The target is a YbjN domain-containing protein.

Target sequence: MSDMDLFDDISNPLDSVEEVLHGNEWVYDRPTDSEIIVQASSQRSHYRMTFLWQEEYGAMQFFCEMDEIIPKKRMDMAGRTLRKINERLWLGHFDLPAEARTPVFRYTCLFRGAQTSGIEHVEDIVEIAMAECERFHNVFALLATAPSLTDDIIDLVMTDHGGAA

Starting nanobody binder, numbered sequentially along its chain: QVQLQESGGGLVQAGGSLRLSCAASGRTDGLIRVGWFRQAPGKEREFVAAVSWILGSTYNADSVKGRFTISRDNAKNTVSLQMNSLKPEDTAVYYCAARAAGSPNFGEYGYWGQGTQVTVSS

All structures and binding changes here are computed predictions, not laboratory measurements.

## Round 1

Imagine the starting binder, the first template, with D to Q at position 29, I to M at 54, L to R at 55 and P to R at 104. How does its affinity compare?

It is predicted to be far lower, with no reliable binding arrangement. In the template, D29 forms a salt bridge with target R44, while I54 and L55 rest against target W26. Removing that charge pair and putting arginine in a hydrophobic contact could both hurt. The template stays.

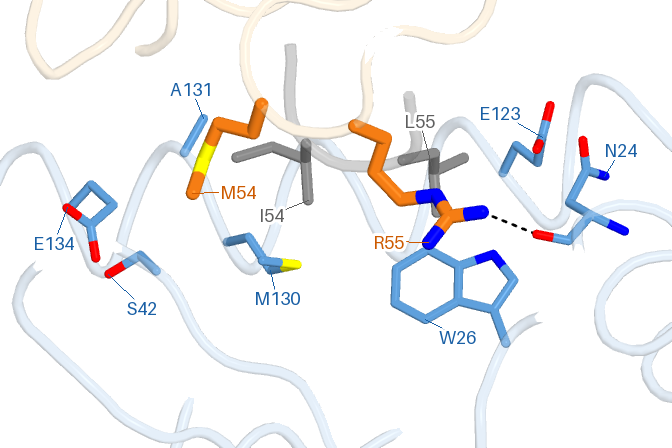
Binder L to R at 55 and I to M at 54 near target W26 and M130, with old side chains gray, new ones orange and target residues blue. These views use one predicted model apiece and draw its polar contacts as dashes; only those that persist from model to model count as bonds in the text.

## Round 2

Do S to L at position 52, G to Y at 56, S to N at 57 and Y to G at 111 mature affinity?

No, predicted affinity erodes sharply, and the binder's placement becomes uncertain. The template's S52 and S57 hydrogen-bond to target E127 and N24, respectively. Leucine's side chain cannot make such a bond, a plausible part of the loss. None is kept.

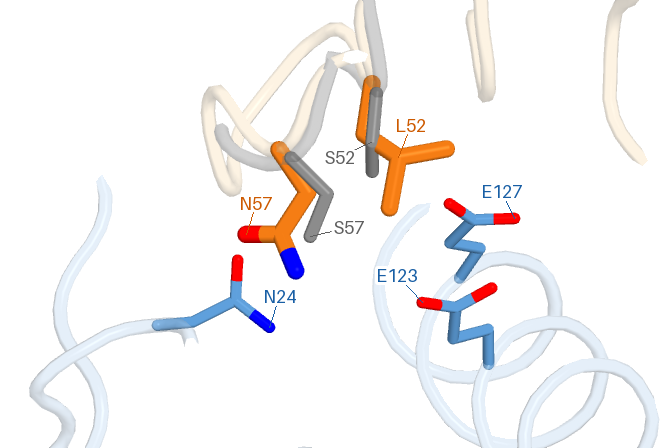
Binder S to N at 57 and S to L at 52, overlaid on the template's pose, near target N24, E123 and E127.

## Round 3

Should L to F at position 31, R to K at 33, I to V at 54 and Y to F at 59 be a worry?

Yes, binding is predicted to worsen greatly, and no convincing complex emerges. The template's R33 pairs with target E123 and E127, and its Y59 hydrogen-bonds to E123. Even conservative swaps may disturb this network, since lysine offers fewer hydrogen bonds and phenylalanine lacks a hydroxyl. The template stands.

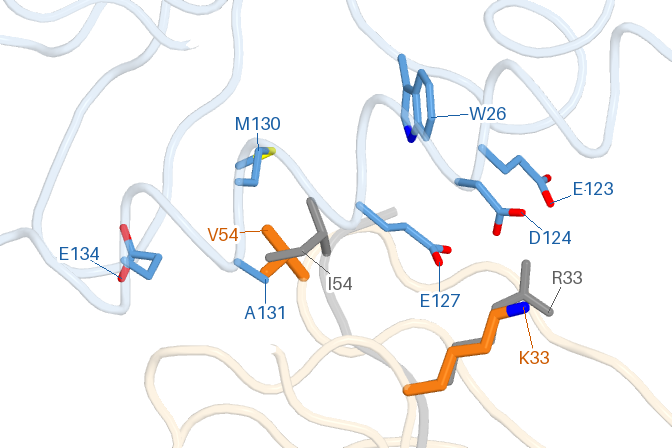
Binder I to V at 54 and R to K at 33 near target E123, E127 and M130.

## Round 4

Might a variant with I to D at position 54, Y to L at 59 and G to R at 102 bind more poorly?

Yes, much poorer binding is expected, with no dependable fit, so it is dropped. Aspartate puts a charge where the template's I54 meets the hydrophobic W26 and M130 of the target, and leucine removes the hydroxyl that reaches target E123. Either could contribute.

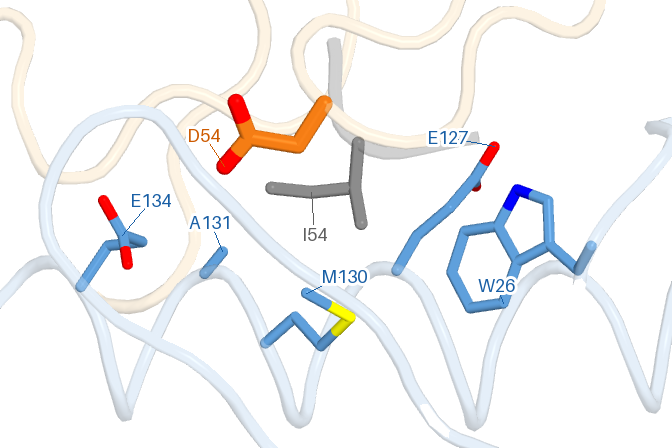
Binder I to D at 54, overlaid on the template's pose, near target W26 and M130.

## Round 5

Which way does binding move with G to R at position 30?

Steeply downward in the prediction, which cannot place the binder confidently. The template's G30 only grazes target A131 and R135. Arginine may crowd this spot, repel R135 or reshape the binder's loop. Glycine stays.

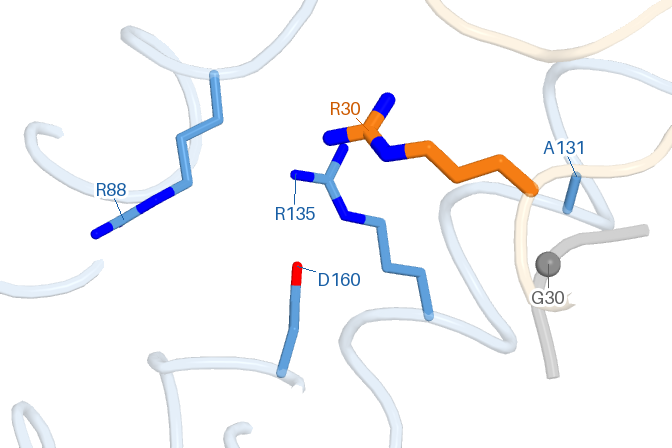
Binder G to R at 30 near target A131 and R135.

## Round 6

What is R to P at position 99 likely to do to binding?

It is predicted to diminish it severely, leaving the complex ill-defined. Binder R99 has no consistent target contact, so contacts do not explain this. Proline restricts the backbone and may distort CDR3, the third binding loop. Arginine remains.

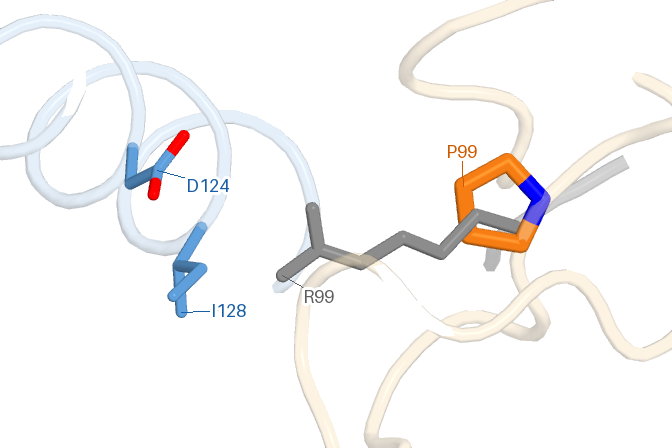
Binder R to P at 99 near target D124 and I128.

## Round 7

Suppose the only change is G to S at position 56. How does affinity compare?

It is predicted to be higher. Binder G56 merely brushes target N24, whereas S56 makes a backbone hydrogen bond to it. Binder S57 switches its hydrogen bond from target N24 to E123, and binder R33 gains a salt bridge with target D124. Serine may settle the loop into a better polar network. This variant becomes the template.

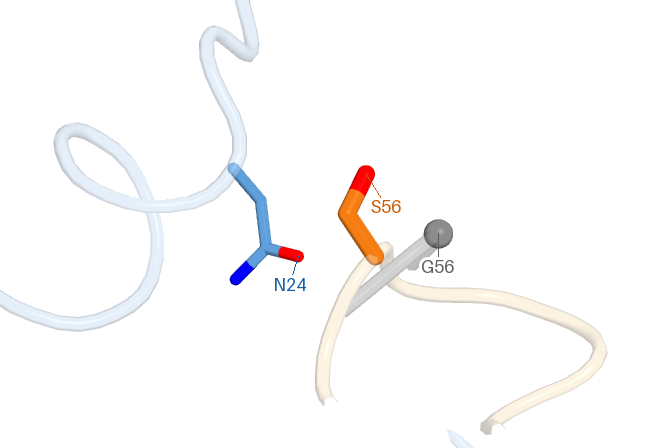
Binder G to S at 56 beside target N24.

## Round 8

Is I to T at position 32 an affinity-maturing mutation?

No, modelled affinity falls steeply. Binder I32 lies against target E127 and A131, but the smaller, more polar threonine keeps only E127. The backbone bond from binder S56 to target N24 also disappears, as does the contact of binder A101 with target R135, suggesting a wider shift. The template is unchanged.

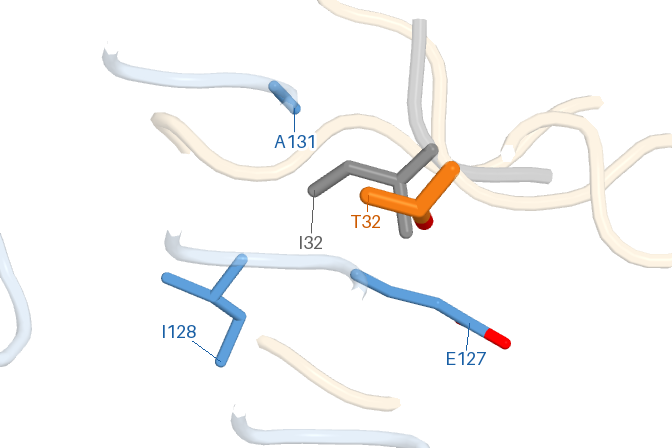
Binder I to T at 32 near target E127, I128 and A131.

## Round 9

Is there reason to worry about R to H at position 27, G to Y at 30 and A to F at 101?

Yes, predicted binding is far worse, with no trustworthy placement. Histidine is unlikely to preserve the salt bridge from binder R27 to target D160. The two aromatic rings may also be too bulky where the template's small G30 and A101 approach target A131 and R135. All three are discarded.

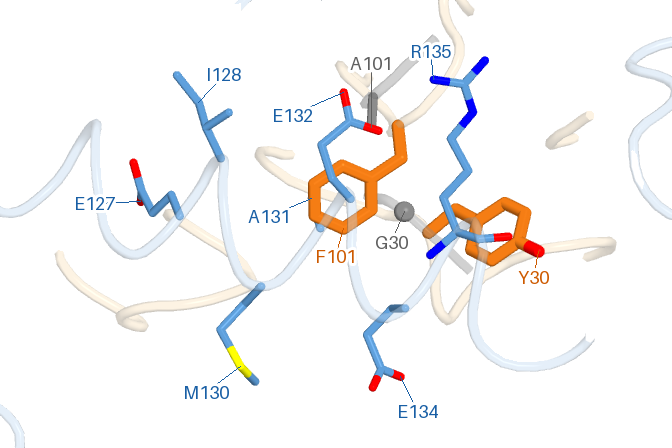
Binder A to F at 101 and G to Y at 30, overlaid on the template's pose, near target A131, E132 and R135.

## Round 10

Might I to T at position 32, W to R at 53, I to F at 54 and F to Y at 106 weaken binding?

No, this variant is expected to bind better. Binder W53 has no stable partner, but R53 forms a salt bridge with target E134. Binder F54 keeps target M130 and trades W26 and E127 for A131 and E134. Binder Y106 retains target W90 and adds D124 and I128.

Binder T32 again touches only target E127. Since it is unfavorable alone, its companions probably offset or accommodate it, though none can be credited individually. All four enter the template.

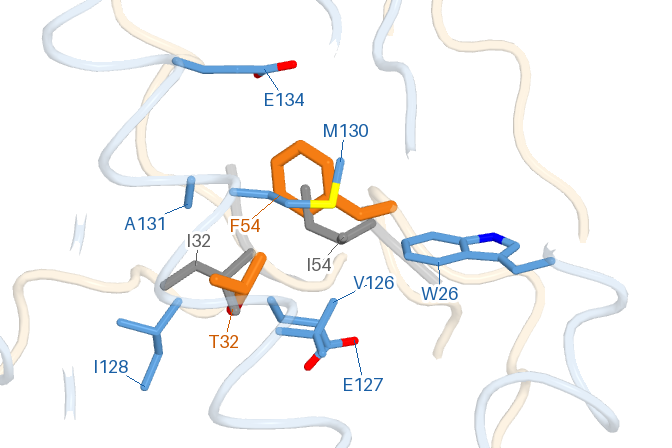
Binder I to F at 54 and I to T at 32 near target E127, M130, A131 and E134.

## Round 11

In which direction do D to Y at position 29, R to Y at 33 and S to W at 103 move binding?

Far downward, by prediction, and the binder finds no clear position. The template's D29 pairs with target R44, and its R33 with target E123, D124 and E127. Neutral tyrosines cannot replace these salt bridges, and tryptophan may disrupt the backbone bond from binder S103 to target W90. The template holds.

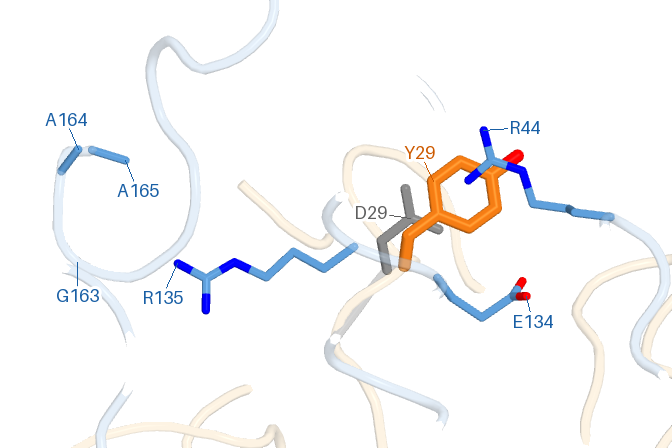
Binder D to Y at 29 near target R44, E134 and R135.

## Round 12

What are D to E at position 29, G to S at 102 and S to N at 103 likely to do?

They are predicted to enhance binding. Binder E29 keeps the salt bridge with target R44 and still touches target E134, but without aspartate's close approach of like charges. It gives up contact with target R135. Binder S102 remains a glancing contact, and N103 preserves the backbone bond to target W90. Reduced repulsion is plausible, though not tested alone. All three join the template.

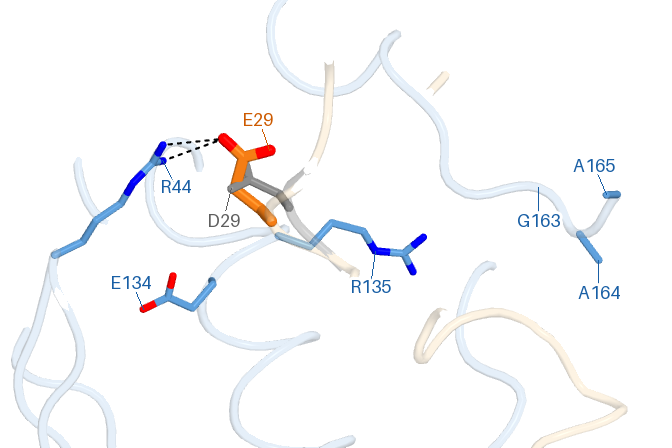
Binder D to E at 29 near target R44, E134 and R135.

## Round 13

Picture the template with E to F at position 29, G to L at 30 and S to D at 57. How does affinity compare?

Computed affinity is much lower. Binder F29 and L30 lean on target R135, but the salt bridge to target R44 is gone. Binder D57 hydrogen-bonds to target N24 instead of E123, whose nearby negative charge probably repels it. Binder R33 and S52 also lose their bonds to target E127. Nothing carries forward.

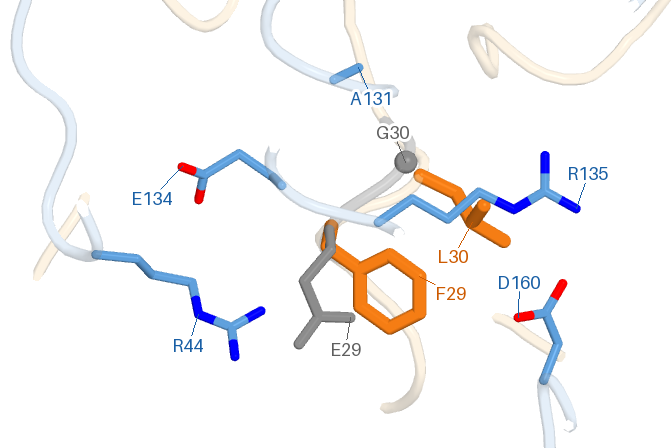
Binder E to F at 29 and G to L at 30 near target R44 and R135.

## Round 14

Would T to N at position 32, F to W at 54 and Y to F at 106 mature affinity?

No, they are predicted to erode it greatly. Binder N32 only skims target E127, and W54 exchanges target A131 for S42 while neighboring R53 loses its salt bridge. Without the hydroxyl, binder F106 cannot hydrogen-bond to target E127 and touches only W90. These losses may add up, and the template stays.

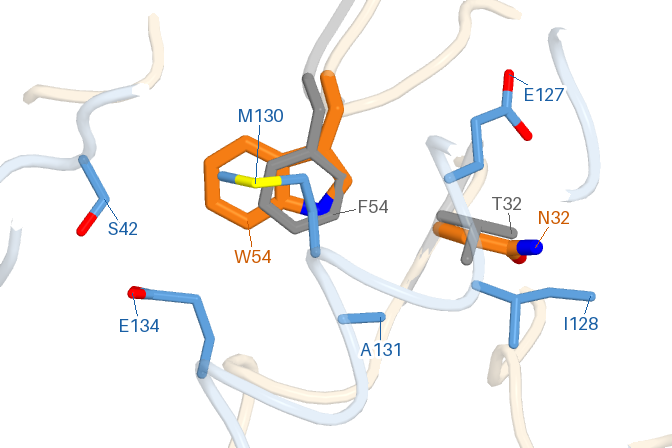
Binder F to W at 54 and T to N at 32 near target S42, E127, M130 and E134.

## Round 15

Should A to Y at position 101, S to Q at 102 and P to N at 104 cause concern?

Yes, binding is predicted to worsen. Binder Q102 gains a hydrogen bond to target R135, and binder R99 a salt bridge with target D124. However, target W90 loses its backbone bonds from binder positions 101 and 103 and its contact with 104. Those losses seem to outweigh the gains, and the variant is set aside.

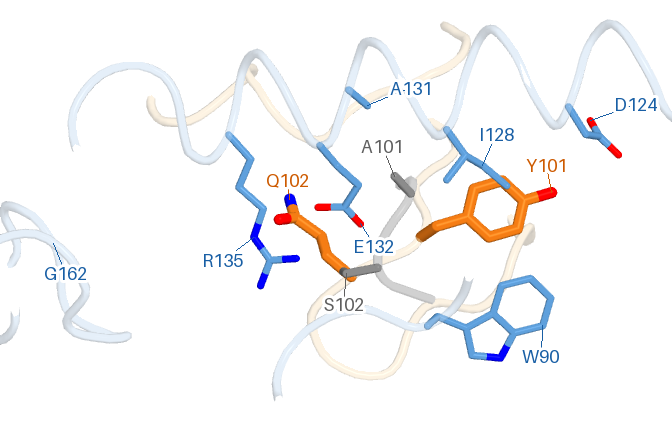
Binder A to Y at 101 and S to Q at 102 near target W90, I128 and R135.

## Round 16

Might L to Y at position 55 make binding poorer?

Yes, far poorer binding is expected. Tyrosine keeps leucine's contacts with target N24, W26, E123, V126 and E127 and adds V20, while binder S57 loses its hydrogen bond to target E123. The contacts hardly explain so large a drop, though the ring may fit awkwardly. Leucine is retained.

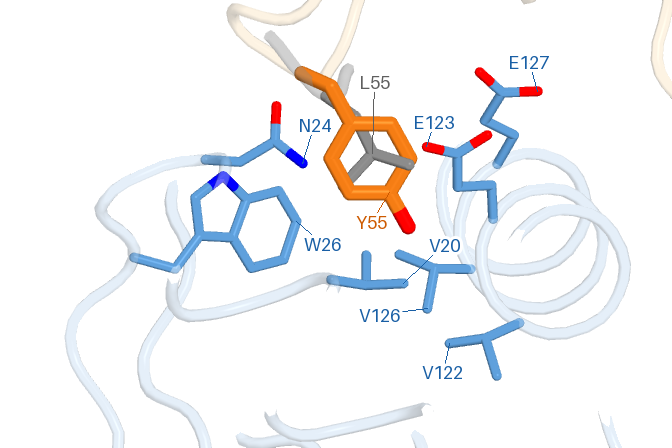
Binder L to Y at 55 near target V20, W26 and V126.

## Round 17

Where does binding go with F to E at position 54?

Sharply downward, according to the prediction. Glutamate still touches target M130 but leaves A131 and E134 for E127, and binder S56, S57 and N103 lose hydrogen bonds. A negative charge probably suits this hydrophobic patch poorly, especially with acidic residues on either side. Phenylalanine stays.

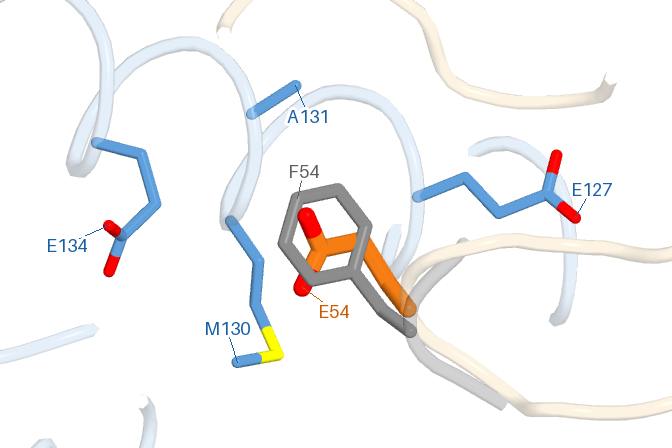
Binder F to E at 54 near target E127, M130, A131 and E134.

## What the predictions favor

The best design combines the mutations of rounds 7, 10 and 12 and is predicted to bind far better than the start, with a confidently modelled interface.

Final sequence: QVQLQESGGGLVQAGGSLRLSCAASGRTEGLTRVGWFRQAPGKEREFVAAVSRFLSSTYNADSVKGRFTISRDNAKNTVSLQMNSLKPEDTAVYYCAARAASNPNYGEYGYWGQGTQVTVSS

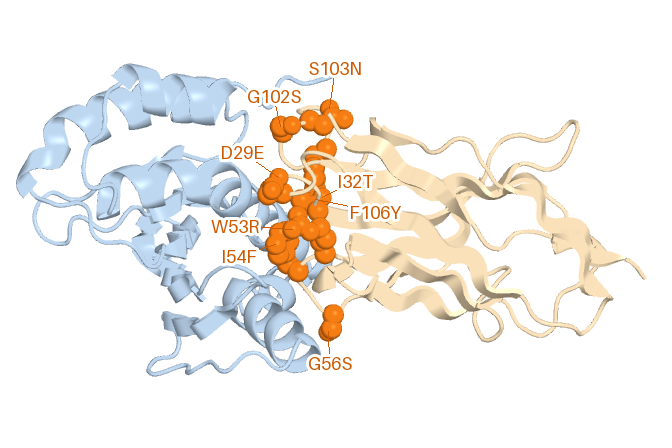
The final complex, with the target pale blue, the binder pale orange and side chains that differ from the start as orange spheres.

The predictions favor positive charges and hydroxyls against the target's acidic helical face. Binder R33 pairs with target D124 and E127, and binder R53 with target E134, while binder S52, S57, Y59 and Y106 hydrogen-bond to target E123 or E127. Binder S56 bonds to target G23 and N24. In the target's loops, R44 and D160 meet opposite charges from binder E29 and R27.

Hydrophobic contact is favored through binder F54 on target M130 and A131, and binder L55 on target W26 and V126. Binder A101, N103, P104 and Y106 gather around target W90 through backbone bonds and packing.

Single mutations argue against arginine at binder position 30, glutamate at 54, tyrosine at 55, proline at 99 and threonine at 32 without its companion changes. Combined mutations suggest, less firmly, avoiding loss of charge at 29 or 33, an acid at 57 and bulk at 101.